Engineer: The target is the transposase InsH N-terminal domain-containing protein from Lachnospiraceae.

Target sequence: MLNNKYYNEFFEIGQQKINFSFFELCLPDDDPVYTLKKVMEELDFSGLLANCSDKGRIGYNPIMMYAVVTYANMRGVRAVDRIVELCERDLAFIWLTKGQRPKRDAFYEFKNKKTDG

Starting minibinder sequence: EERERELIEELFKIFREEIKEMREFMWEAKADKKNPKVIQSKFQEKFEKRREEIVKGSEDKKIKKFAKILLQIAKGMMEGLVDIFEDFDEDQ

Structure prediction before any mutation:
């Protein structure tokens, strides 16, 4: 958790918190995506991260990809092409990915990892 | 108002701890190549009971809505793990 680059990147550990007003404005129950990220904070992702390829890393932060799949499931969306489209056009998914645009291959690599997670 | 905020924080903490427990059981089941749907069923009932238990003490619309969101998150996280593990069960 601490010292893991994917955890620190996704939860912005060690980053300046110049967006605290956004955080304070957006944690009413109007958009569940903010609550999702907050719930994910302090969870153990070692199982997910242990299954990452250790060399020649290709693809996106596995914690971010899990958050995207989770939020898609919350929205009743499971088709990869639909999730890709949401990451391109839906503000909640764009916020969750920090504007990154994971494509179809990234999701298949995430779900079909050569390891267990 | 201040009581509302305290209840929201308490509800958030409770669901997060139960989500942690659910995830531990899910990864253990994955390691043992067991069907994750059994874990999913157990925790779906547990999350719903916890939400009901806390919401019963409040008629506040905000508390009820927040509890529903937390339940949706817990279910989404379980389904996400099942999707990642998909080799075990696809019939639900």
């Amino acid at each position: 958790m601490l010292n893991n680059k994917y955890y620190n990147e996704f939860f912005e550990i060690g980053q300046q918190k110049i967006n605290f007003s956004f955080f304070e404005l957006c944690l009413p129950d109007d958009d569940p995506v903010y609550t999702l990220k907050k719930v994910m904070e302090e969870l153990d992702f070692s199982g997910l991260l242990a299954n990452c390829s250790d060399k020649g890393r290709i693809g996106y932060n596995p914690i971010m990809m899990y958050a995207v799949v989770t939020y898609a499931n919350m929205r009743g969306v499971r088709a990869v092409d639909r999730i890709v489209e949401l990451c391109e056009r839906d503000l909640a998914f764009i916020w969750l990915t920090k504007g990154q645009r994971p494509k179809r291959d990234a999701f298949y690599e995430f779900k079909n990892k050569k390891t267990d997670g | 108002e201040e009581r509302e905020r305290e209840l929201i924080e308490e509800l958030f903490k409770i669901f997060r701890e139960e989500i942690k427990e659910m995830r531990e059981f899910m990864w253990e089941a994955k390691a043992d190549k067991k069907n994750p749907k059994v874990i999913q069923s157990k925790f779906q009932e547990k999350f719903e009971k916890r939400r009901e238990e806390i919401v019963k003490g409040s008629e506040d619309k905000k508390i009820k809505k927040f509890a529903k969101i937390l339940l949706q998150i817990a279910k989404g996280m379980m389904e996400g793990l099942v999707d990642i593990f998909e080799d075990f069960d696809e019939d639900q």

Analyst: Every structure and binding outcome here is a computed prediction, with no measurement behind it.

Engineer: The first candidate makes R23->L and I69->K in the binder. R23, on helix 1, lies against target F45 and hydrogen-bonds to Y66 and the D44 backbone. I69, on helix 3, rests on target P32 and T35. Is this likely to hurt the interaction?

Analyst: No, it is predicted to help, and this becomes the template for further substitutions. L23 gives up those contacts for target L43. K69 keeps both partners and adds hydrogen bonds to target T35 and the D30 backbone. Leucine plausibly suits a nonpolar patch, while lysine offers both a greasy stem and a polar tip. Either could explain the gain.

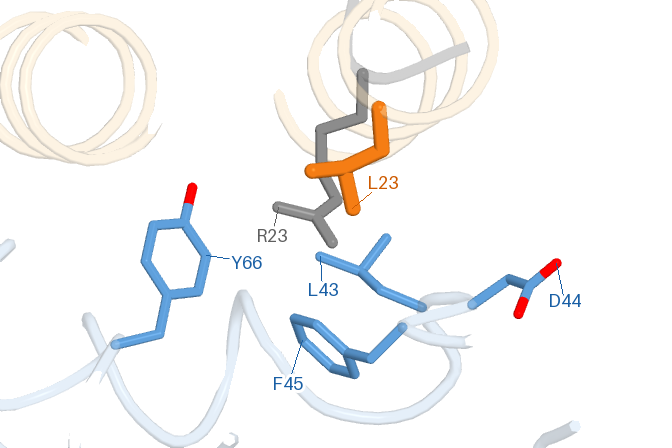
R23->L beside target L43, D44, F45 and Y66, with the old side chain gray, the new one orange and target residues blue. These views use one predicted model apiece and draw its polar contacts as dashes; the discussion ignores those that don't recur across predictions.

Engineer: Next come F12->H, I73->N and D83->R. Binder F12 sits on target K38 and V39, I73 nestles among T35, L36, V39 and M74, and D83 grazes N73, R78 and K111. Does the model lose affinity?

Analyst: Yes, predicted affinity falls sharply and the binder docks differently. H12 only brushes target D30, the new asparagine has no stable partner, and R83 bonds to target R78 through the backbone while bringing like charges together. Lost hydrophobic packing and repulsion probably both contribute. The template stays.

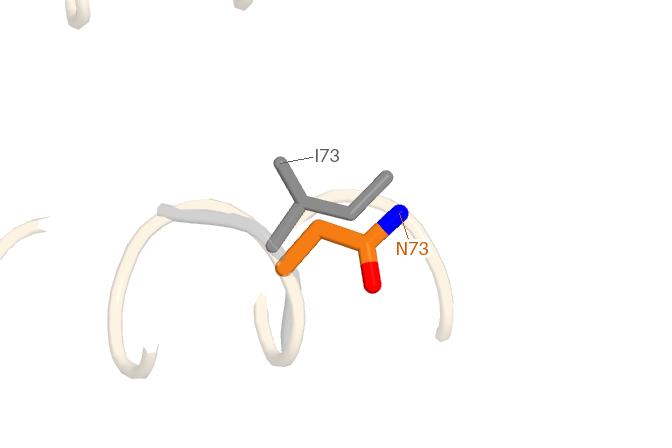
I73->N, with the old binder overlaid on the new pose and no target residue near enough to draw.

Engineer: Characterise the predicted outcome of D60->S, K69->E and I84->V. Binder D60 is a loop residue without steady target contact, K69 meets target D30, P32 and T35, and I84 lies on Y66 and F110.

Analyst: Predicted binding is about unchanged, so we keep the template. S60 stays free and V84 retains only target F110. E69 loses the D30 bond but keeps the packing and the T35 hydrogen bond, suggesting that positive charge is not essential there.

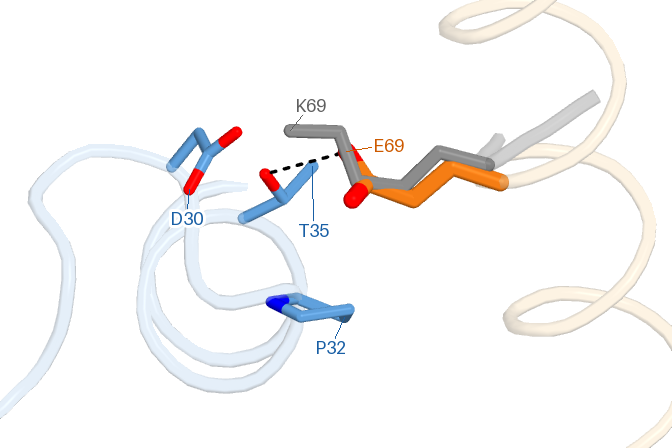
K69->E with target D30, P32 and T35.

Engineer: Are I19->Y and L23->V likely to weaken the interaction? Binder I19 skims target V39 and L43, and L23 leans on L43.

Analyst: Yes, the predicted loss is large, and neither is kept. The pose shifts, with Y19 against target L43 and hydrogen-bonded to Y66, and V23 on G47. Tyrosine's bulk may displace helix 1, or valine may be too short to hold L43.

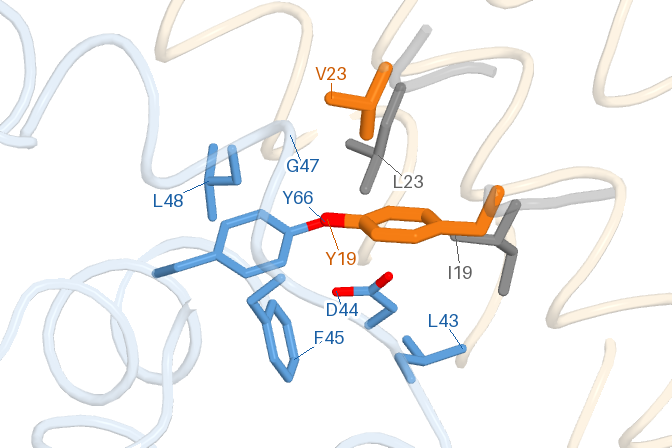
I19->Y and L23->V near target L43, D44, F45, G47, L48 and Y66, with the old binder overlaid on the new pose.

Engineer: Binder K30 lightly touches target G47 and N51, and binder D87 does the same at K111, N112 and K114. Does the K30->D, D87->Y variant lose predicted affinity?

Analyst: Yes, it does in the model, so the template stands. The new aspartate has no lasting contact and Y87 just brushes target K111. Removing an acid near target lysines may cost some attraction, but such faint contacts explain little.

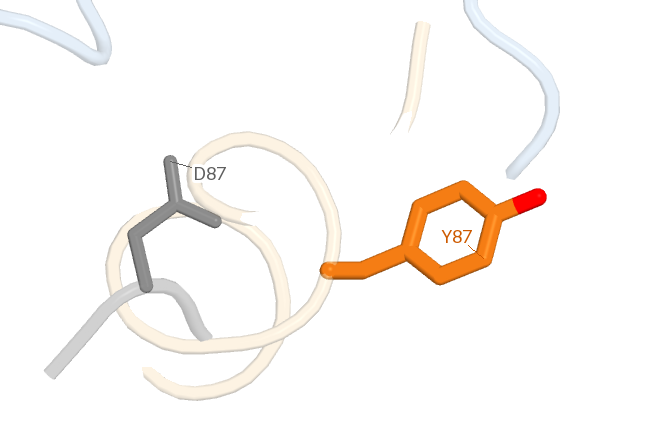
D87->Y, with the old binder overlaid on the new pose and no target residue within drawing range.

Engineer: What is the computed outcome of L23->M, G80->T and D91->N? Binder L23 contacts target L43, G80 on helix 3 hovers by Y66, V69 and N73, and D91 has no regular partner.

Analyst: Improved predicted binding, and all three enter the template. M23 reaches target F45 as well as L43. T80 fits against target Y66 and V69 and hydrogen-bonds to T70 and N73, while N91 stays free. Threonine's methyl and hydroxyl seem to fill a partly polar site that glycine leaves empty, though methionine's reach may matter too.

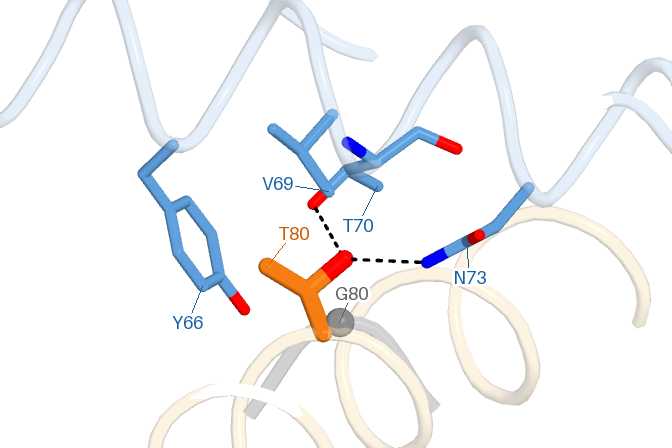
G80->T among target Y66, V69, T70 and N73.

Engineer: Would F12->Y and F88->Q be expected to hurt? Binder F12 covers target K38 and V39, while loop residue F88 has no consistent contact.

Analyst: No, the interaction probably stays the same, and so does the template. Y12 holds target V39 but not K38, and Q88 grazes N112. Either six-membered ring appears able to cover V39.

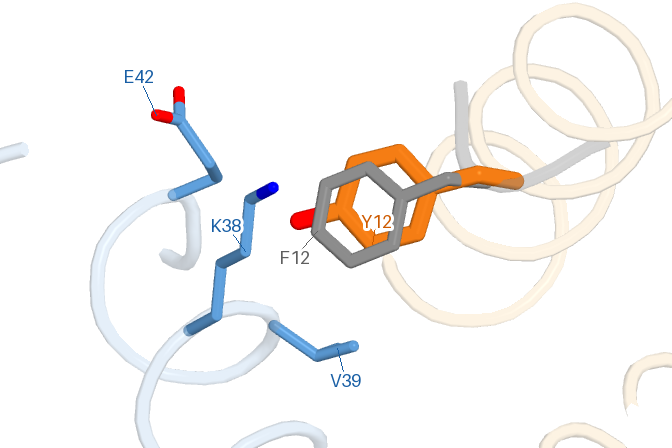
F12->Y beside target K38, V39 and E42.

Engineer: Now R16->Y, W27->D and I73->F. Binder R16 lies across target V39 and L43 and forms a salt bridge with E42. W27 rests on target G47 and L48, and I73 on T35, L36, V39 and M74. Is affinity lost in the prediction?

Analyst: Yes, predicted binding is far poorer, and the candidate is dropped. No reliable pose emerges, so new contacts cannot be described. Removing a salt bridge, replacing a large ring with a charge and crowding a hydrophobic site could each be responsible.

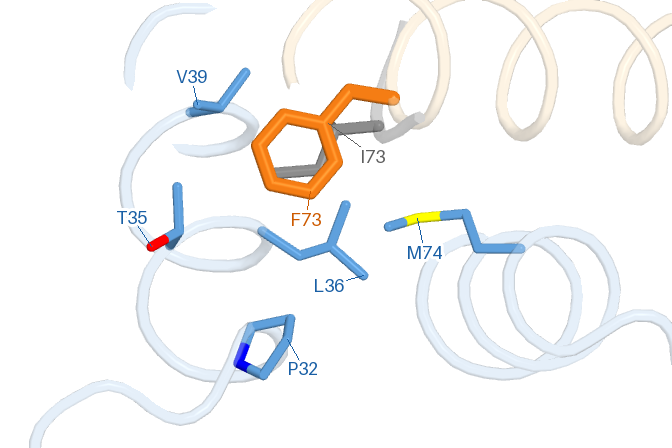
I73->F with target P32, T35, L36, V39 and M74.

Engineer: Characterise the modelled effect of K20->Y, M23->R and I84->Q. Binder K20 touches target L43, M23 spans L43 and F45, and I84 sits against F110 and K111.

Analyst: Impaired binding is predicted, leaving the template in place. The pose moves and binder R16 loses its salt bridge. Y20 lies on target L43 and D44, Y20 and R23 both hydrogen-bond to the D44 backbone, and Q84 bonds to T115. These polar links apparently fail to repay the packing lost at binder positions 23 and 84.

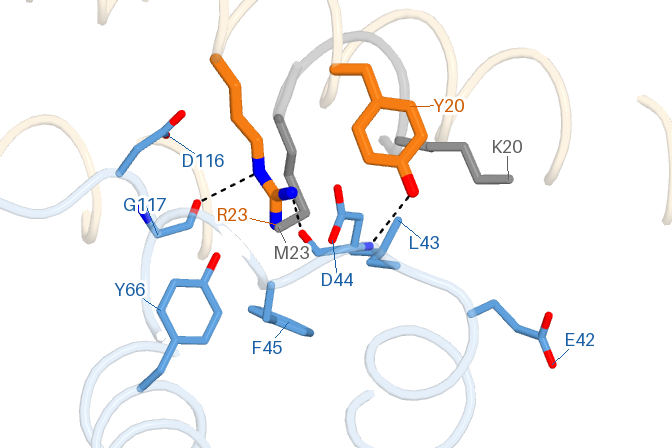
M23->R and K20->Y with target E42, L43, D44, F45, Y66, D116 and G117.

Engineer: Are F66->M and E79->L likely to do harm? Binder F66 only skims target T35, while E79 rests on N73 and forms a salt bridge with R78.

Analyst: No, predicted binding is much the same, and the template is retained. M66 remains marginal, and L79 lies against target N73 and R78. Binder D83 now pairs with R78, which may make up for the missing glutamate.

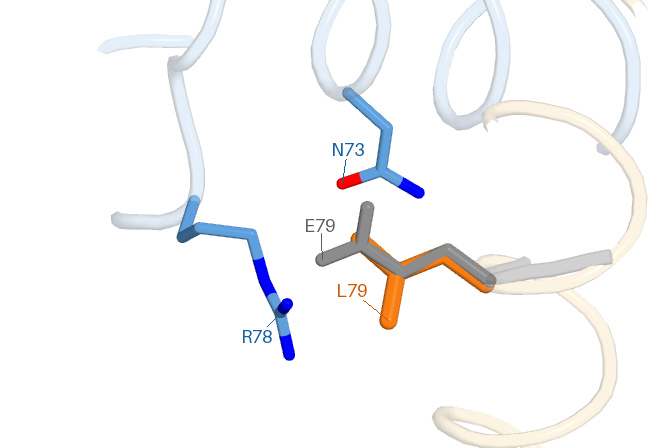
E79->L beside target N73 and R78.

Engineer: Binder Q72 lies on target M74 and hydrogen-bonds to its backbone, and I73 contacts T35, L36, V39 and M74. Does the Q72->L, I73->L variant lose computed affinity?

Analyst: Yes, a great deal in the prediction, so it is set aside. L72 loses the hydrogen bond and nearly leaves target M74, while L73 keeps all of isoleucine's partners. Weaker cover of M74 or leucine's different branching may matter, but the contacts do not account for so large a drop.

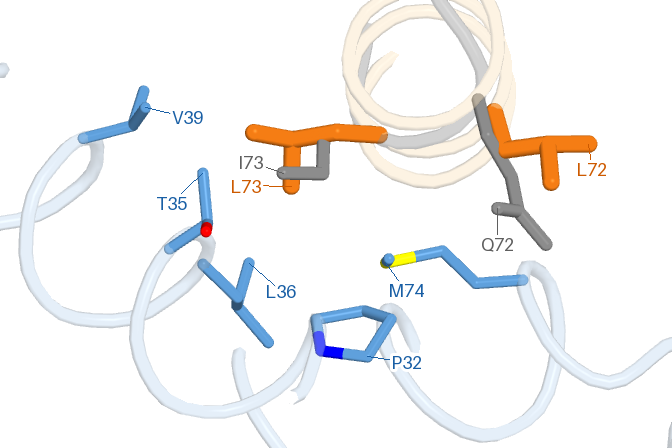
I73->L and Q72->L with target P32, T35, L36, V39 and M74.

Engineer: What is predicted for I19->V and Q72->K? Binder I19 is in slight contact with target V39 and L43, and Q72 has its packing and hydrogen bond at M74.

Analyst: Essentially unchanged binding in the model, with no change of template. V19 settles on target V39 and L43. K72 stays against target M74 without the hydrogen bond, so losing that bond alone probably does not explain the previous candidate.

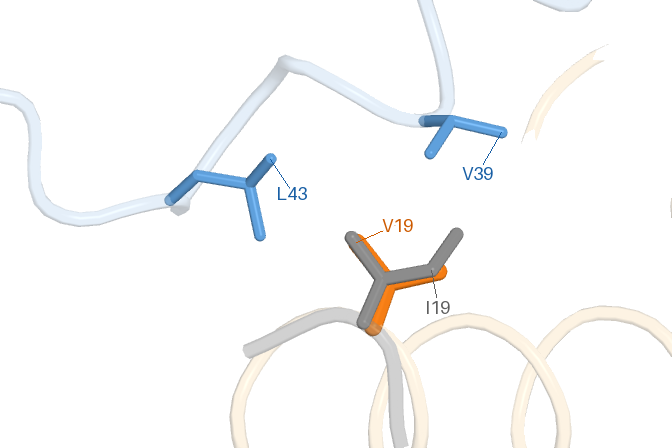
I19->V next to target V39 and L43.

Engineer: Should we expect F66->Y and E79->R to hurt? Binder F66 grazes target T35, and E79 touches N73 and pairs with R78.

Analyst: No, the predicted interaction holds about level, and the template carries on. Binder Y66 is just as peripheral. R79 keeps target N73 but puts a positive charge near R78. Binder D83 again forms a salt bridge with R78, perhaps offsetting the repulsion.

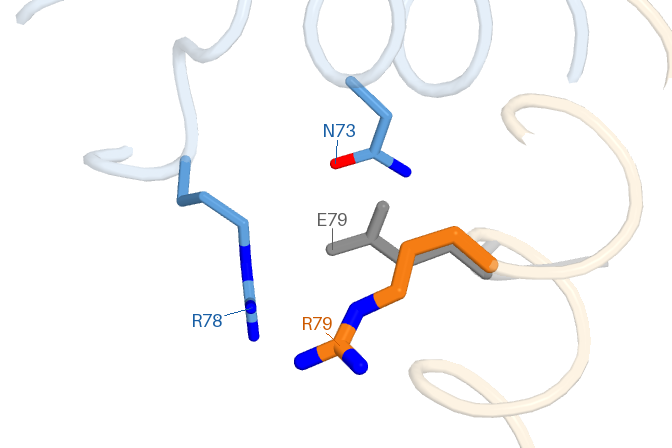
E79->R beside target N73 and R78.

Engineer: Does the K65->Y, E86->M variant lose affinity in the model? Binder K65 makes a salt bridge with target D30, and loop residue E86 rests on N112.

Analyst: No, predicted affinity is preserved, and the template remains. Y65 merely brushes target D30 and P32, and M86 has no steady partner. Both original contacts seem dispensable, as exposed polar contacts often are when water competes.

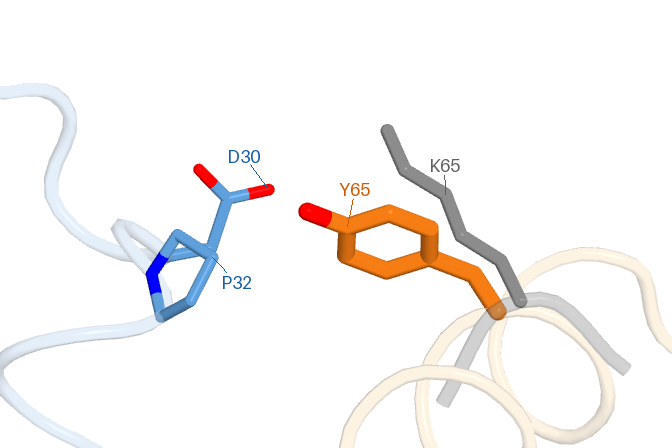
K65->Y near target D30 and P32.

Engineer: Characterise the prediction for R16->Y, K20->Y and E79->A. Binder R16 contacts target V39, L43 and E42, K20 touches L43, and E79 meets N73 and R78.

Analyst: Severely impaired predicted binding, so none is adopted. Both tyrosines pack around target L43 and hydrogen-bond to the nearby backbone, and A79 keeps N73. However, the salt bridges to target E42 and R78 go, and binder M23 comes off L43 and F45. Since position 79 tolerates other changes, the likelier cause is bulky rings replacing flexible positive side chains beside target E42 and D44.

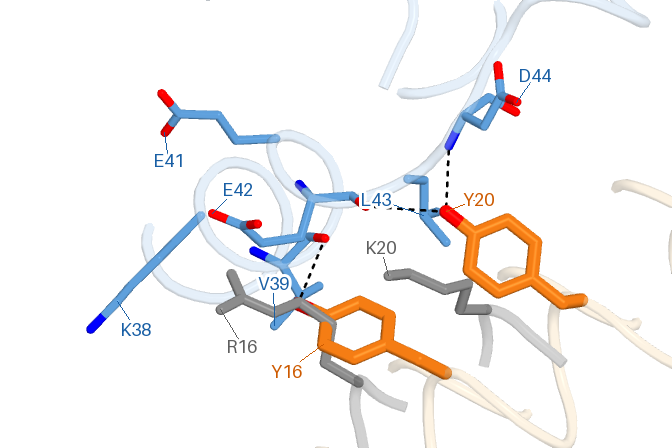
R16->Y and K20->Y with target K38, V39, E41, E42, L43 and D44.

Engineer: Are W27->F, I54->V and E59->D likely to hurt? Binder W27 covers target G47 and L48, while I54 on helix 2 and E59 in a loop make no stable target contact.

Analyst: Yes, heavily in the prediction, and the template stays. F27 keeps the same partners and the other two still have none, but the pose shifts, separating binder F12 from target K38, R16 from L43 and K69 from P32. Tryptophan's broader ring may seat helix 1 better, though the other substitutions could act through the binder's fold.

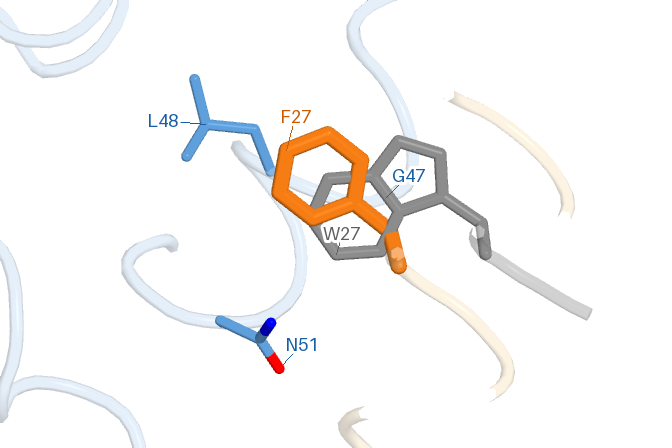
W27->F against target G47, L48 and N51.

Engineer: Which design comes out best overall?

Analyst: The sixth candidate, carrying R23->M, I69->K, G80->T and D91->N relative to the start. Its predicted binding is far better than the starting design's, and its interface is modelled with confidence.

Final sequence: EERERELIEELFKIFREEIKEMMEFMWEAKADKKNPKVIQSKFQEKFEKRREEIVKGSEDKKIKKFAKKLLQIAKGMMETLVDIFEDFDENQ

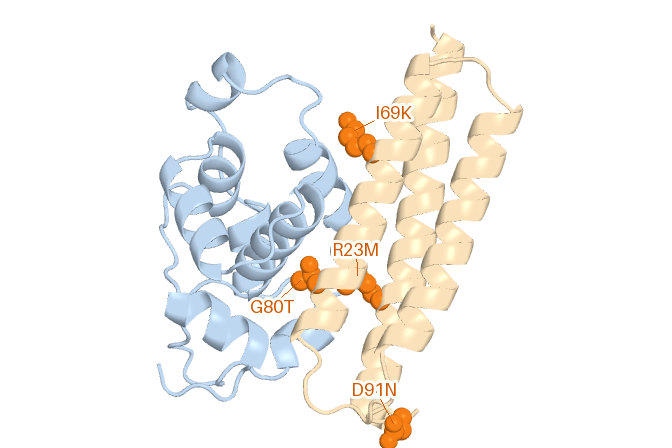
The final complex, with the target pale blue, the binder pale orange and side chains that differ from the start as orange spheres.

Engineer: What does this target want from a binder?

Analyst: The predictions favor two helices laid along its hydrophobic surface, though substitutions come in groups, so each preference is an inference. On binder helix 1, they favor phenylalanine or tyrosine at 12 over target V39, arginine at 16 by E42, methionine or leucine at 23 on L43, and tryptophan at 27 over G47 and L48.

On binder helix 3, they favor a long, polar-tipped side chain at 69 by target T35, glutamine or lysine at 72 on M74, and isoleucine at 73 among T35, L36, V39 and M74. Threonine at 80 supplies packing and hydrogen bonds around target T70, and a branched nonpolar residue at 84 meets F110. Binder M77 and L81 also lie on target Y66 but are never varied.

Binder positions 65, 66, 79, 86 and 88 look tolerant. The predictions argue against tyrosine at 16, 19 or 20, valine or arginine at 23, shrinking W27, replacing I73, and accepting extra hydrogen bonds at the cost of hydrophobic packing.